How does a nanobody grip a surface made largely of loops, where an exposed tryptophan, a methionine and several prolines lie among backbone polar groups and charged side chains? It has to cover the greasy parts without stranding the polar ones. The target here is a thioredoxin family protein from Hyphomicrobiales. All structures and binding changes below are a computational model's predictions, not observations.

Target sequence: MVTSVEAYRAALARLSLGYRHALVDIRADWCPPCLHMERAVFPHPSVSPLLEHVALIKVDVTAMDDANRALLGLLRAEGPPTLFVVELASGREQDRTRSVGPTSRRALVRQLQPFARW

Starting nanobody: QVQLQESGGGLVQAGGSLRLSCAASGTTSIILLMGWYRQAPGKEREFVATITLNRKTNYADSVKGRFTISRDNAKNTVYLQMNSLKPEDTAVYYCAVILSYGHYRLYWGQGTQVTVSS

Co-folded model of the target and the binder:
Amino acid sequence: MVTSVEAYRAALARLSLGYRHALVDIRADWCPPCLHMERAVFPHPSVSPLLEHVALIKVDVTAMDDANRALLGLLRAEGPPTLFVVELASGREQDRTRSVGPTSRRALVRQLQPFARW
Amino acid sequence: QVQLQESGGGLVQAGGSLRLSCAASGTTSIILLMGWYRQAPGKEREFVATITLNRKTNYADSVKGRFTISRDNAKNTVYLQMNSLKPEDTAVYYCAVILSYGHYRLYWGQGTQVTVSS
Repeated sequence: MVTSVEAYRAALARLSLGYRHALVDIRADWCPPCLHMERAVFPHPSVSPLLEHVALIKVDVTAMDDANRALLGLLRAEGPPTLFVVELASGREQDRTRSVGPTSRRALVRQLQPFARW
Repeated sequence: QVQLQESGGGLVQAGGSLRLSCAASGTTSIILLMGWYRQAPGKEREFVATITLNRKTNYADSVKGRFTISRDNAKNTVYLQMNSLKPEDTAVYYCAVILSYGHYRLYWGQGTQVTVSS
């Protein structure tokens, strides 16, 4: 999990060695829909195989401290839950991939499918 | 529509103590996170402390051991006990909350002035 701009940029660089895209998952321990997605959506058999081909960057904003708030600013997010897909080489958010608020299993599958196995 | 009313600010000599309060009203939503941030003249607003609904706390390094955050869930009120105050603690202190409604973002109070003289 990453909590700062520096850690986020380091994660992009490290993961770009093995992946083309990543799902950015902005989450917090006090966020009930985040916890539901982690327990029931991400592990689901229709989702977890897609995450073998799309890296997962968990942005942890539990503290809502200055490092968290700076990273939220960089990512243009107000808070959890927020999901979007980035190209790892550039850090660029991919068009029409942003989901704000609770995200269903089917919505997540639709968001990831274009980026899996290519 | 949430309204945050801070109180307890004022002028105090270095080494002294103050207790800030912030009552949240105008919402029926559960308050997932409550916190304090501060802004000195000419500086950016900075994190001081947060407390979750289950009373887990996080503090800025500069205040650890001197400040204590607490909350009264029945009154929707957050407190900041500030001991061993220093001139560097002089700032406007802002109450902030995250509600269990919509996407989870900070709602801000109007601020209360704390001035610590040497």

Numbering runs sequentially along each chain, not by an antibody scheme. Every change is in the binder, and each variant is compared with the parent sequence, the best design up to that point.

## Variant 1

Y104 in CDR3 lies against target W30, C31, P32, P33 and P80. What binding outcome is expected from Y104F?

Result: Likely comparable to the parent sequence, which stays. Phenylalanine keeps all these contacts except P32, suggesting that the hydroxyl adds little.

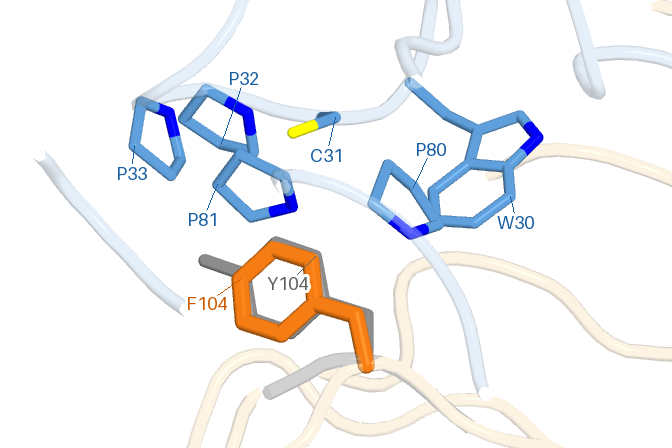
Y104F beside target W30, C31, P32, P33, P80 and P81, with the old side chain gray, the new one orange and the target blue. These views use one predicted model apiece and draw its polar contacts as dashes; the text counts only contacts that most of the models share.

## Variant 2

L33 in CDR1 touches target W30 and M64, while Y104 covers the proline-rich patch. Is binding lost with L33N and Y104G?

Result: Yes, predicted binding declines sharply, and the binder cannot be placed reliably. Both changes remove nonpolar surface, so either could be responsible.

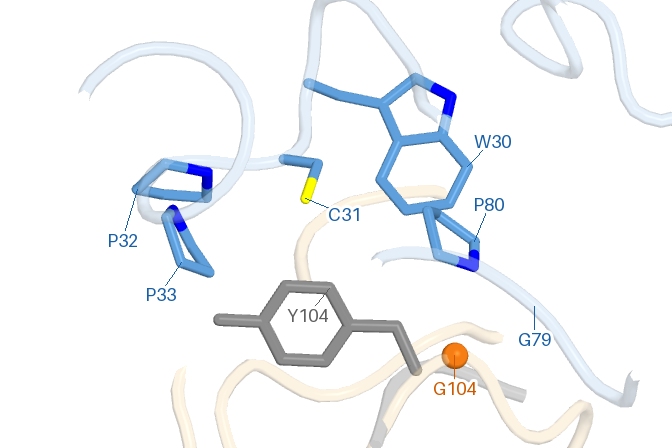
Y104G, overlaid on the parent pose, near target W30, C31, P32, P33, G79 and P80.

## Variant 3

T52 in CDR2 rests against target W30. With T52V, does the binder hold the target more tightly or less?

Result: Neither; modelled binding is about equal, and the change is not kept. Valine, similar in shape, still meets W30. Binder R105 gains a salt bridge to target E78 without evident benefit.

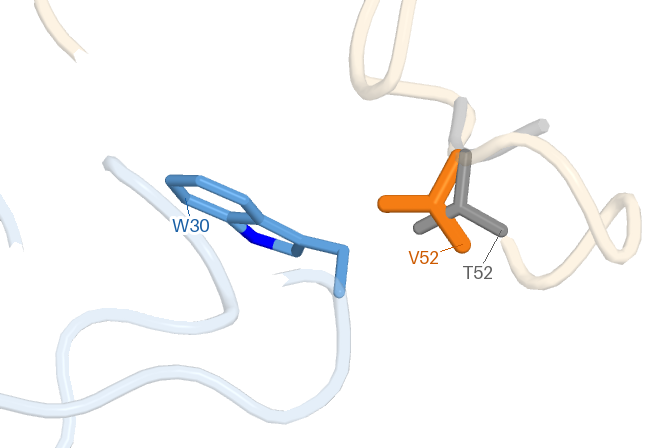
T52V beside target W30.

## Variant 4

L32 in CDR1 touches target W30, as does Y104 alongside the prolines. How do L32V and Y104M affect binding?

Result: Unfavourably: predicted binding suffers. V32 still meets W30, but M104 now touches target W30, V61, M64, L72, E78, G79 and P80, with a backbone hydrogen bond to E78. Binder R105 loses E78. The shifted arrangement may fit less well, though neither change is isolated.

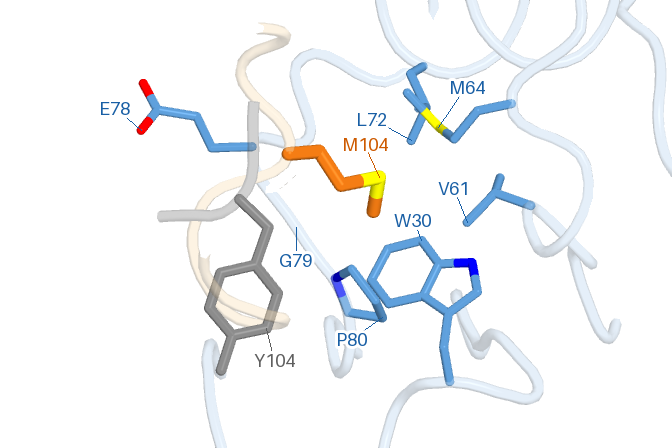
Y104M, with the old binder overlaid on the new pose, among target W30, V61, M64, L72, E78, G79 and P80.

## Variant 5

T52 touches target W30, while Y101 in CDR3 has no lasting contact. Do T52S and Y101Q compromise binding?

Result: They don't; they are predicted to strengthen it, and both enter the parent sequence. S52 still meets W30, Q101 remains off the target, and binder Y104 loses target P32. These contacts do not explain the gain.

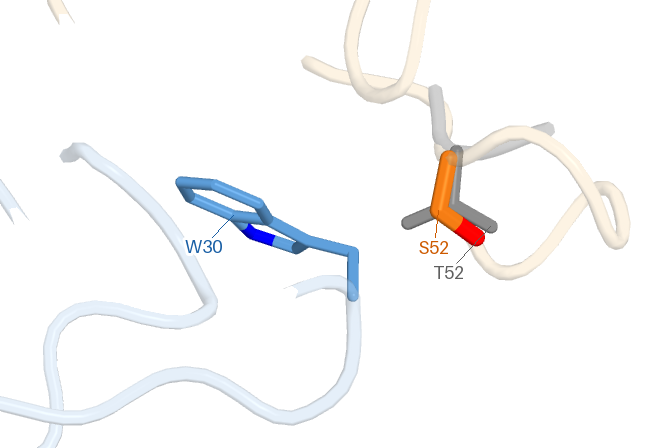
T52S beside target W30.

## Variant 6

L33 and CDR3's I98 both contact target W30 and M64. What do L33W and I98V do to affinity?

Result: Predicted affinity decreases greatly, with no dependable binding geometry. Enlarging one side chain while shortening its neighbour plausibly spoils their shared fit.

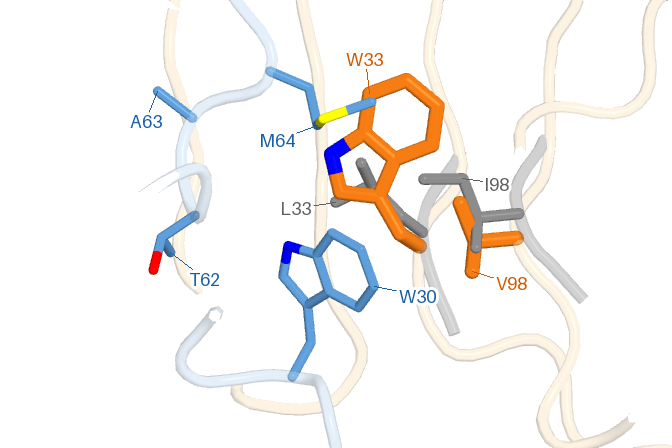
L33W and I98V near target W30, T62, A63 and M64.

## Variant 7

N58 in CDR2 touches target A63, and L106 in CDR3 touches target M64. What outcome is expected from N58M and L106M?

Result: Binding is likely much impaired, and the complex is uncertain. Flexible methionine may replace either the polar amide or the branched leucine poorly.

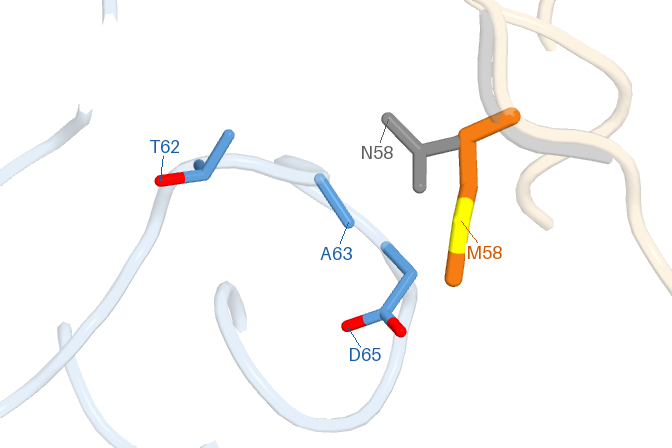
N58M, overlaid on the parent pose, near target T62, A63 and D65.

## Variant 8

G102 in CDR3 makes no consistent target contact. Is binding lost with G102A?

Result: No, it is predicted to be preserved, and the parent sequence stays. The added methyl finds no steady partner either.

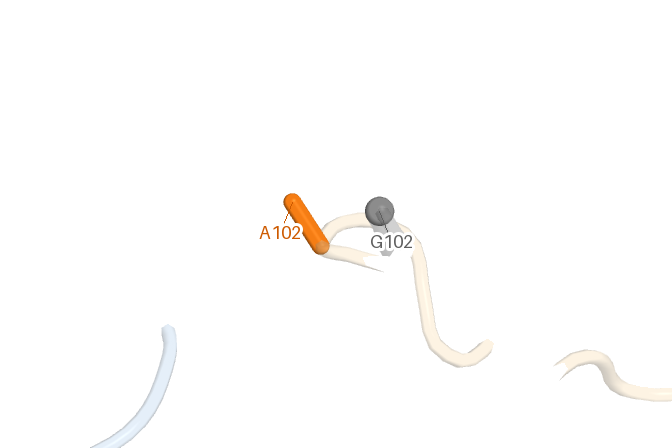
G102A, with no target residue close enough to draw.

## Variant 9

Y104 now contacts target C31, P33 and P80, and neighbouring R105 lies against target E78. Is the grip on the target stronger or weaker with Y104S and R105S?

Result: Far weaker in the model, which finds no convincing placement. Two serines probably leave this surface uncovered, and they remove a positive charge near E78.

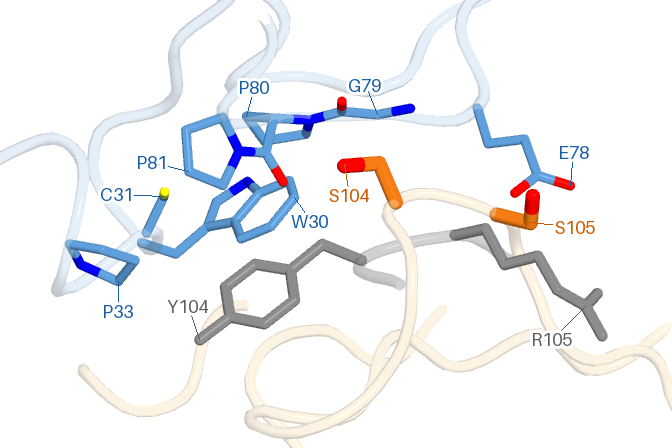
Y104S and R105S, overlaid on the parent pose, near target W30, C31, P33, E78, G79, P80 and P81.

## Variant 10

Y104 covers target C31, P33 and P80, while L106 meets target M64. How do Y104H and L106K affect binding?

Result: Very unfavourably: predicted binding suffers and the pose is unresolved. Both changes bring polarity to greasy contacts, and lysine may also be repelled by target R69.

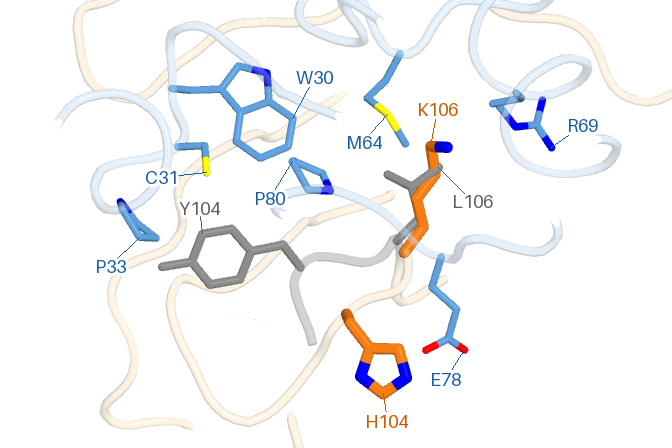
Y104H and L106K, overlaid on the parent pose, near target W30, C31, P33, M64, R69, E78 and P80.

## Variant 11

L32 now touches target W30 and P32. Does L32I compromise binding?

Result: Yes, predicted binding is compromised. I32 keeps both contacts and binder H103 gains target E78 and V100, but binder S52 loses W30. Branching nearer the backbone may disturb the fit around the tryptophan.

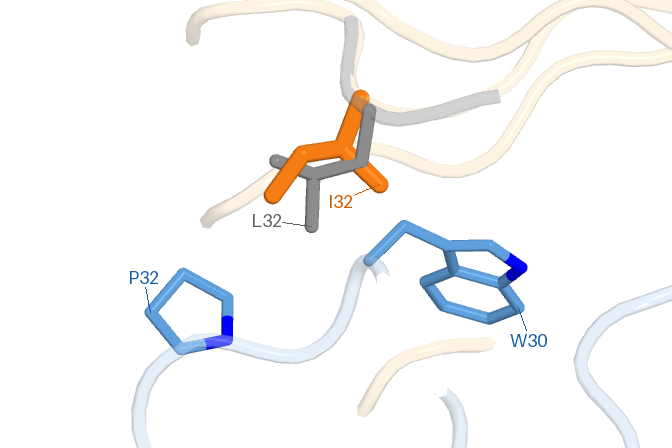
L32I beside target W30 and P32.

## Variant 12

L33 contacts target W30 and M64, while H103 in CDR3 only grazes target E78. What do L33M and H103Y do to affinity?

Result: Computed affinity decreases. M33 retains both partners, and Y103 lies against target V100 instead of E78. The contacts do not reveal which change is costly.

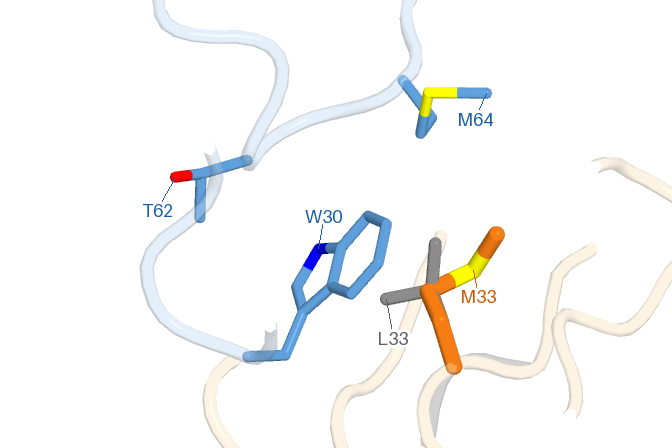
L33M near target W30, T62 and M64.

## Variant 13

T50 in CDR2 hydrogen-bonds to the backbone of target A63. What outcome is expected from T50S?

Result: Binding is likely impaired. Serine keeps the bond, and binder F47 gains contact with target M64. Threonine's methyl may help by filling space or steadying the hydroxyl.

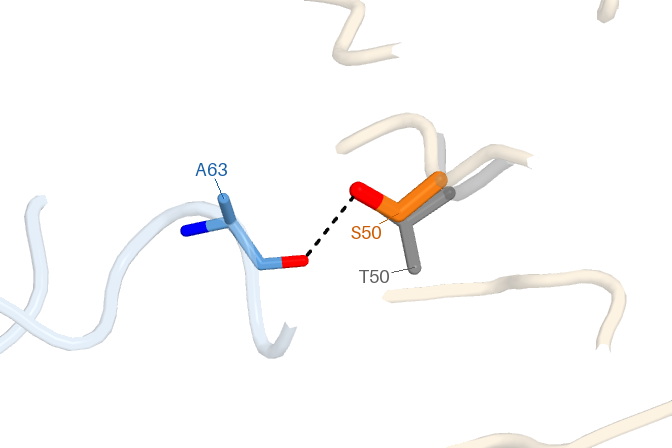
T50S beside target A63.

## Variant 14

L33 touches target W30 and M64, and S52 touches W30. Is binding lost with L33V and S52Y?

Result: Yes, predicted binding declines steeply. Y52 keeps W30 and reaches target T62, hydrogen-bonding to its backbone, while the backbone of binder R45 bonds to target R69. However, V33 loses M64 and binder L32 loses target P32, so the new bonds may come at the expense of nonpolar fit.

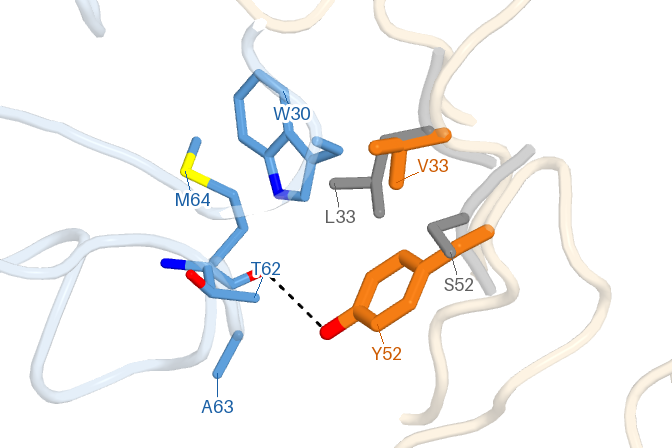
S52Y and L33V near target W30, T62, A63 and M64.

## Variant 15

Y104 lies against target C31, P33 and P80. Does Y104M alone leave the nanobody a better or a poorer binder?

Result: Better, by prediction, and the change joins the parent sequence. Methionine keeps the same partners, perhaps moulding to them more closely than a rigid ring. Variant 4's loss may therefore reflect L32V or the earlier parent sequence.

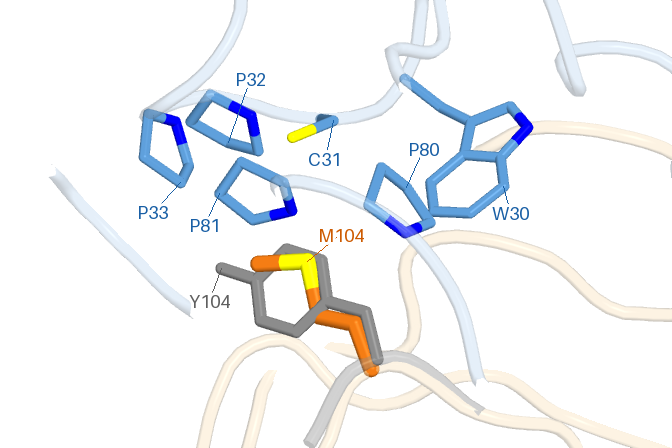
Y104M near target W30, C31, P32, P33, P80 and P81.

## Variant 16

Neither S29 in CDR1 nor G102 holds a steady target contact. How do S29L and G102A affect binding?

Result: Favourably: predicted binding improves, and both are carried forward. L29 stays off the target, while A102 brushes target P81, G101 and P102. Binder H103 gains a hydrogen bond to target E78 and contact with V100, and M104 forms a backbone-to-backbone bond with target G79. CDR3 may be better seated, but G102A alone was neutral earlier, so neither change can take sole credit.

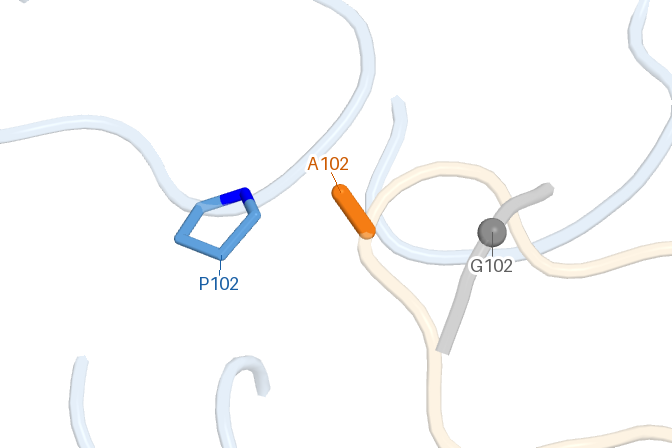
G102A, with the old binder overlaid on the new pose, beside target P102.

## Variant 17

S52 rests against target W30. Does S52Y alone compromise binding?

Result: Yes, severely, in the prediction. Y52 keeps W30 and again adds contact and a hydrogen bond with target T62. Binder M104 gains W30 but loses its bond to target G79, suggesting that the bulky ring unsettles the wider interface.

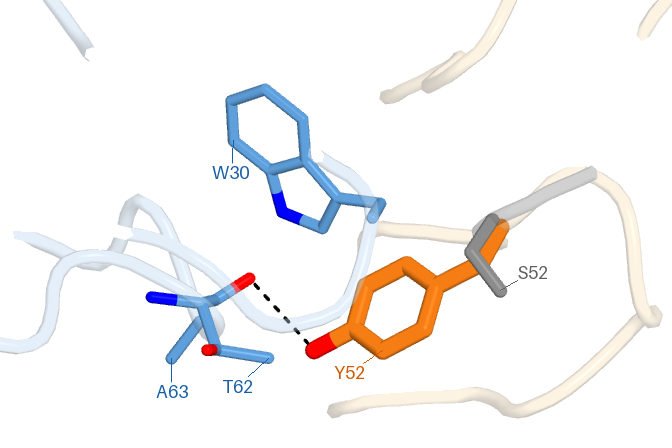
S52Y near target W30, T62 and A63.

## Variant 18

L32 touches target W30 and P32, and L33 touches target W30 and M64. What do L32I and L33W do to affinity?

Result: Predicted affinity decreases drastically, leaving no trustworthy pose. L32I was already unfavourable alone, and tryptophan at 33 may add crowding.

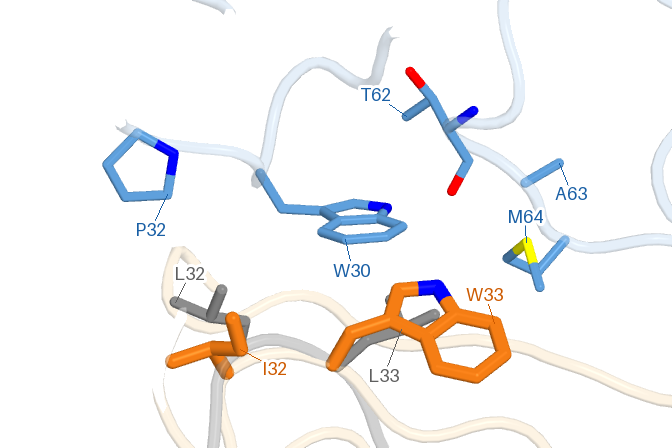
L33W and L32I, overlaid on the parent pose, near target W30, P32, T62, A63 and M64.

## Variant 19

S52 meets target W30, and L106 meets target M64. What outcome is expected from S52K and L106V?

Result: Binding is likely far weaker, and the model settles on no clear complex. Lysine may be too long for its position, or valine too short to reach M64.

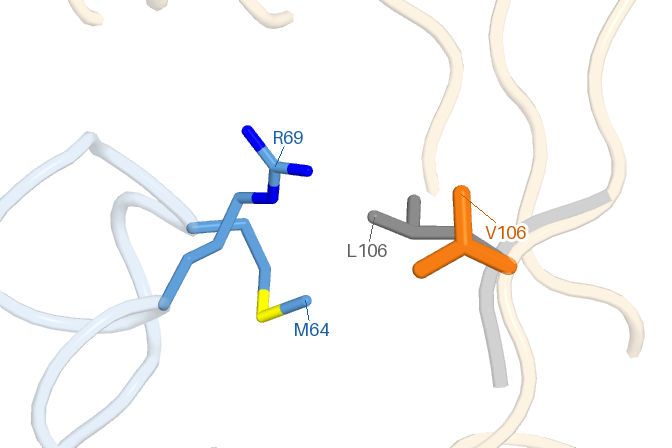
L106V, overlaid on the parent pose, near target M64 and R69.

## What this target wants

The best design is variant 16, carrying S29L, T52S, Y101Q, G102A and Y104M. It is predicted to bind far better than the start, with a confidently modelled interface.

Final nanobody: QVQLQESGGGLVQAGGSLRLSCAASGTTLIILLMGWYRQAPGKEREFVATISLNRKTNYADSVKGRFTISRDNAKNTVYLQMNSLKPEDTAVYYCAVILSQAHMRLYWGQGTQVTVSS

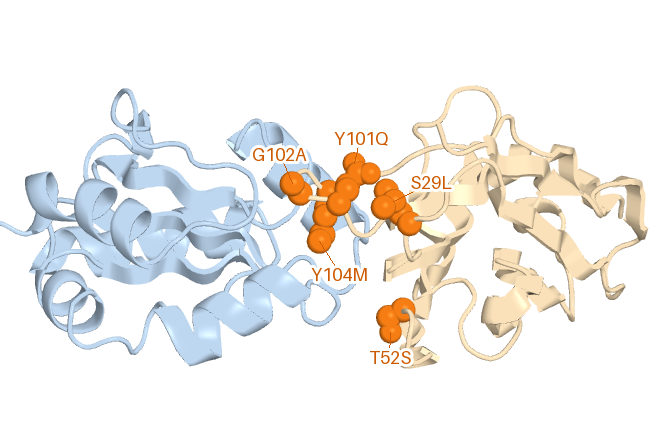
The final complex, with the target pale blue, the binder pale orange and side chains that differ from the start as orange spheres.

The predictions favor an aliphatic cluster around target W30 and M64, supplied by binder L32, L33, I98 and L106. Leucine beats isoleucine at 32. Every variant altering 33, 98 or 106 fares worse, although each includes a second change. Position 52 suits a small side chain, and 104 a sizeable nonpolar one against target C31, P33 and P80, with methionine preferred over tyrosine.

Around that core, the predictions favor threonine at binder position 50 for bonding to the backbone of target A63, and a CDR3 that places H103 and R105 by target E78. Binder framework residues Y37, F47 and W108 engage the target's M64 to R69 stretch but are never varied, nor is binder E46, which sits near the like-charged target D66.

The predictions argue against bulk at 52, against tiny or polar replacements at the greasy contacts, and against assuming that an extra hydrogen bond makes up for a disturbed fit.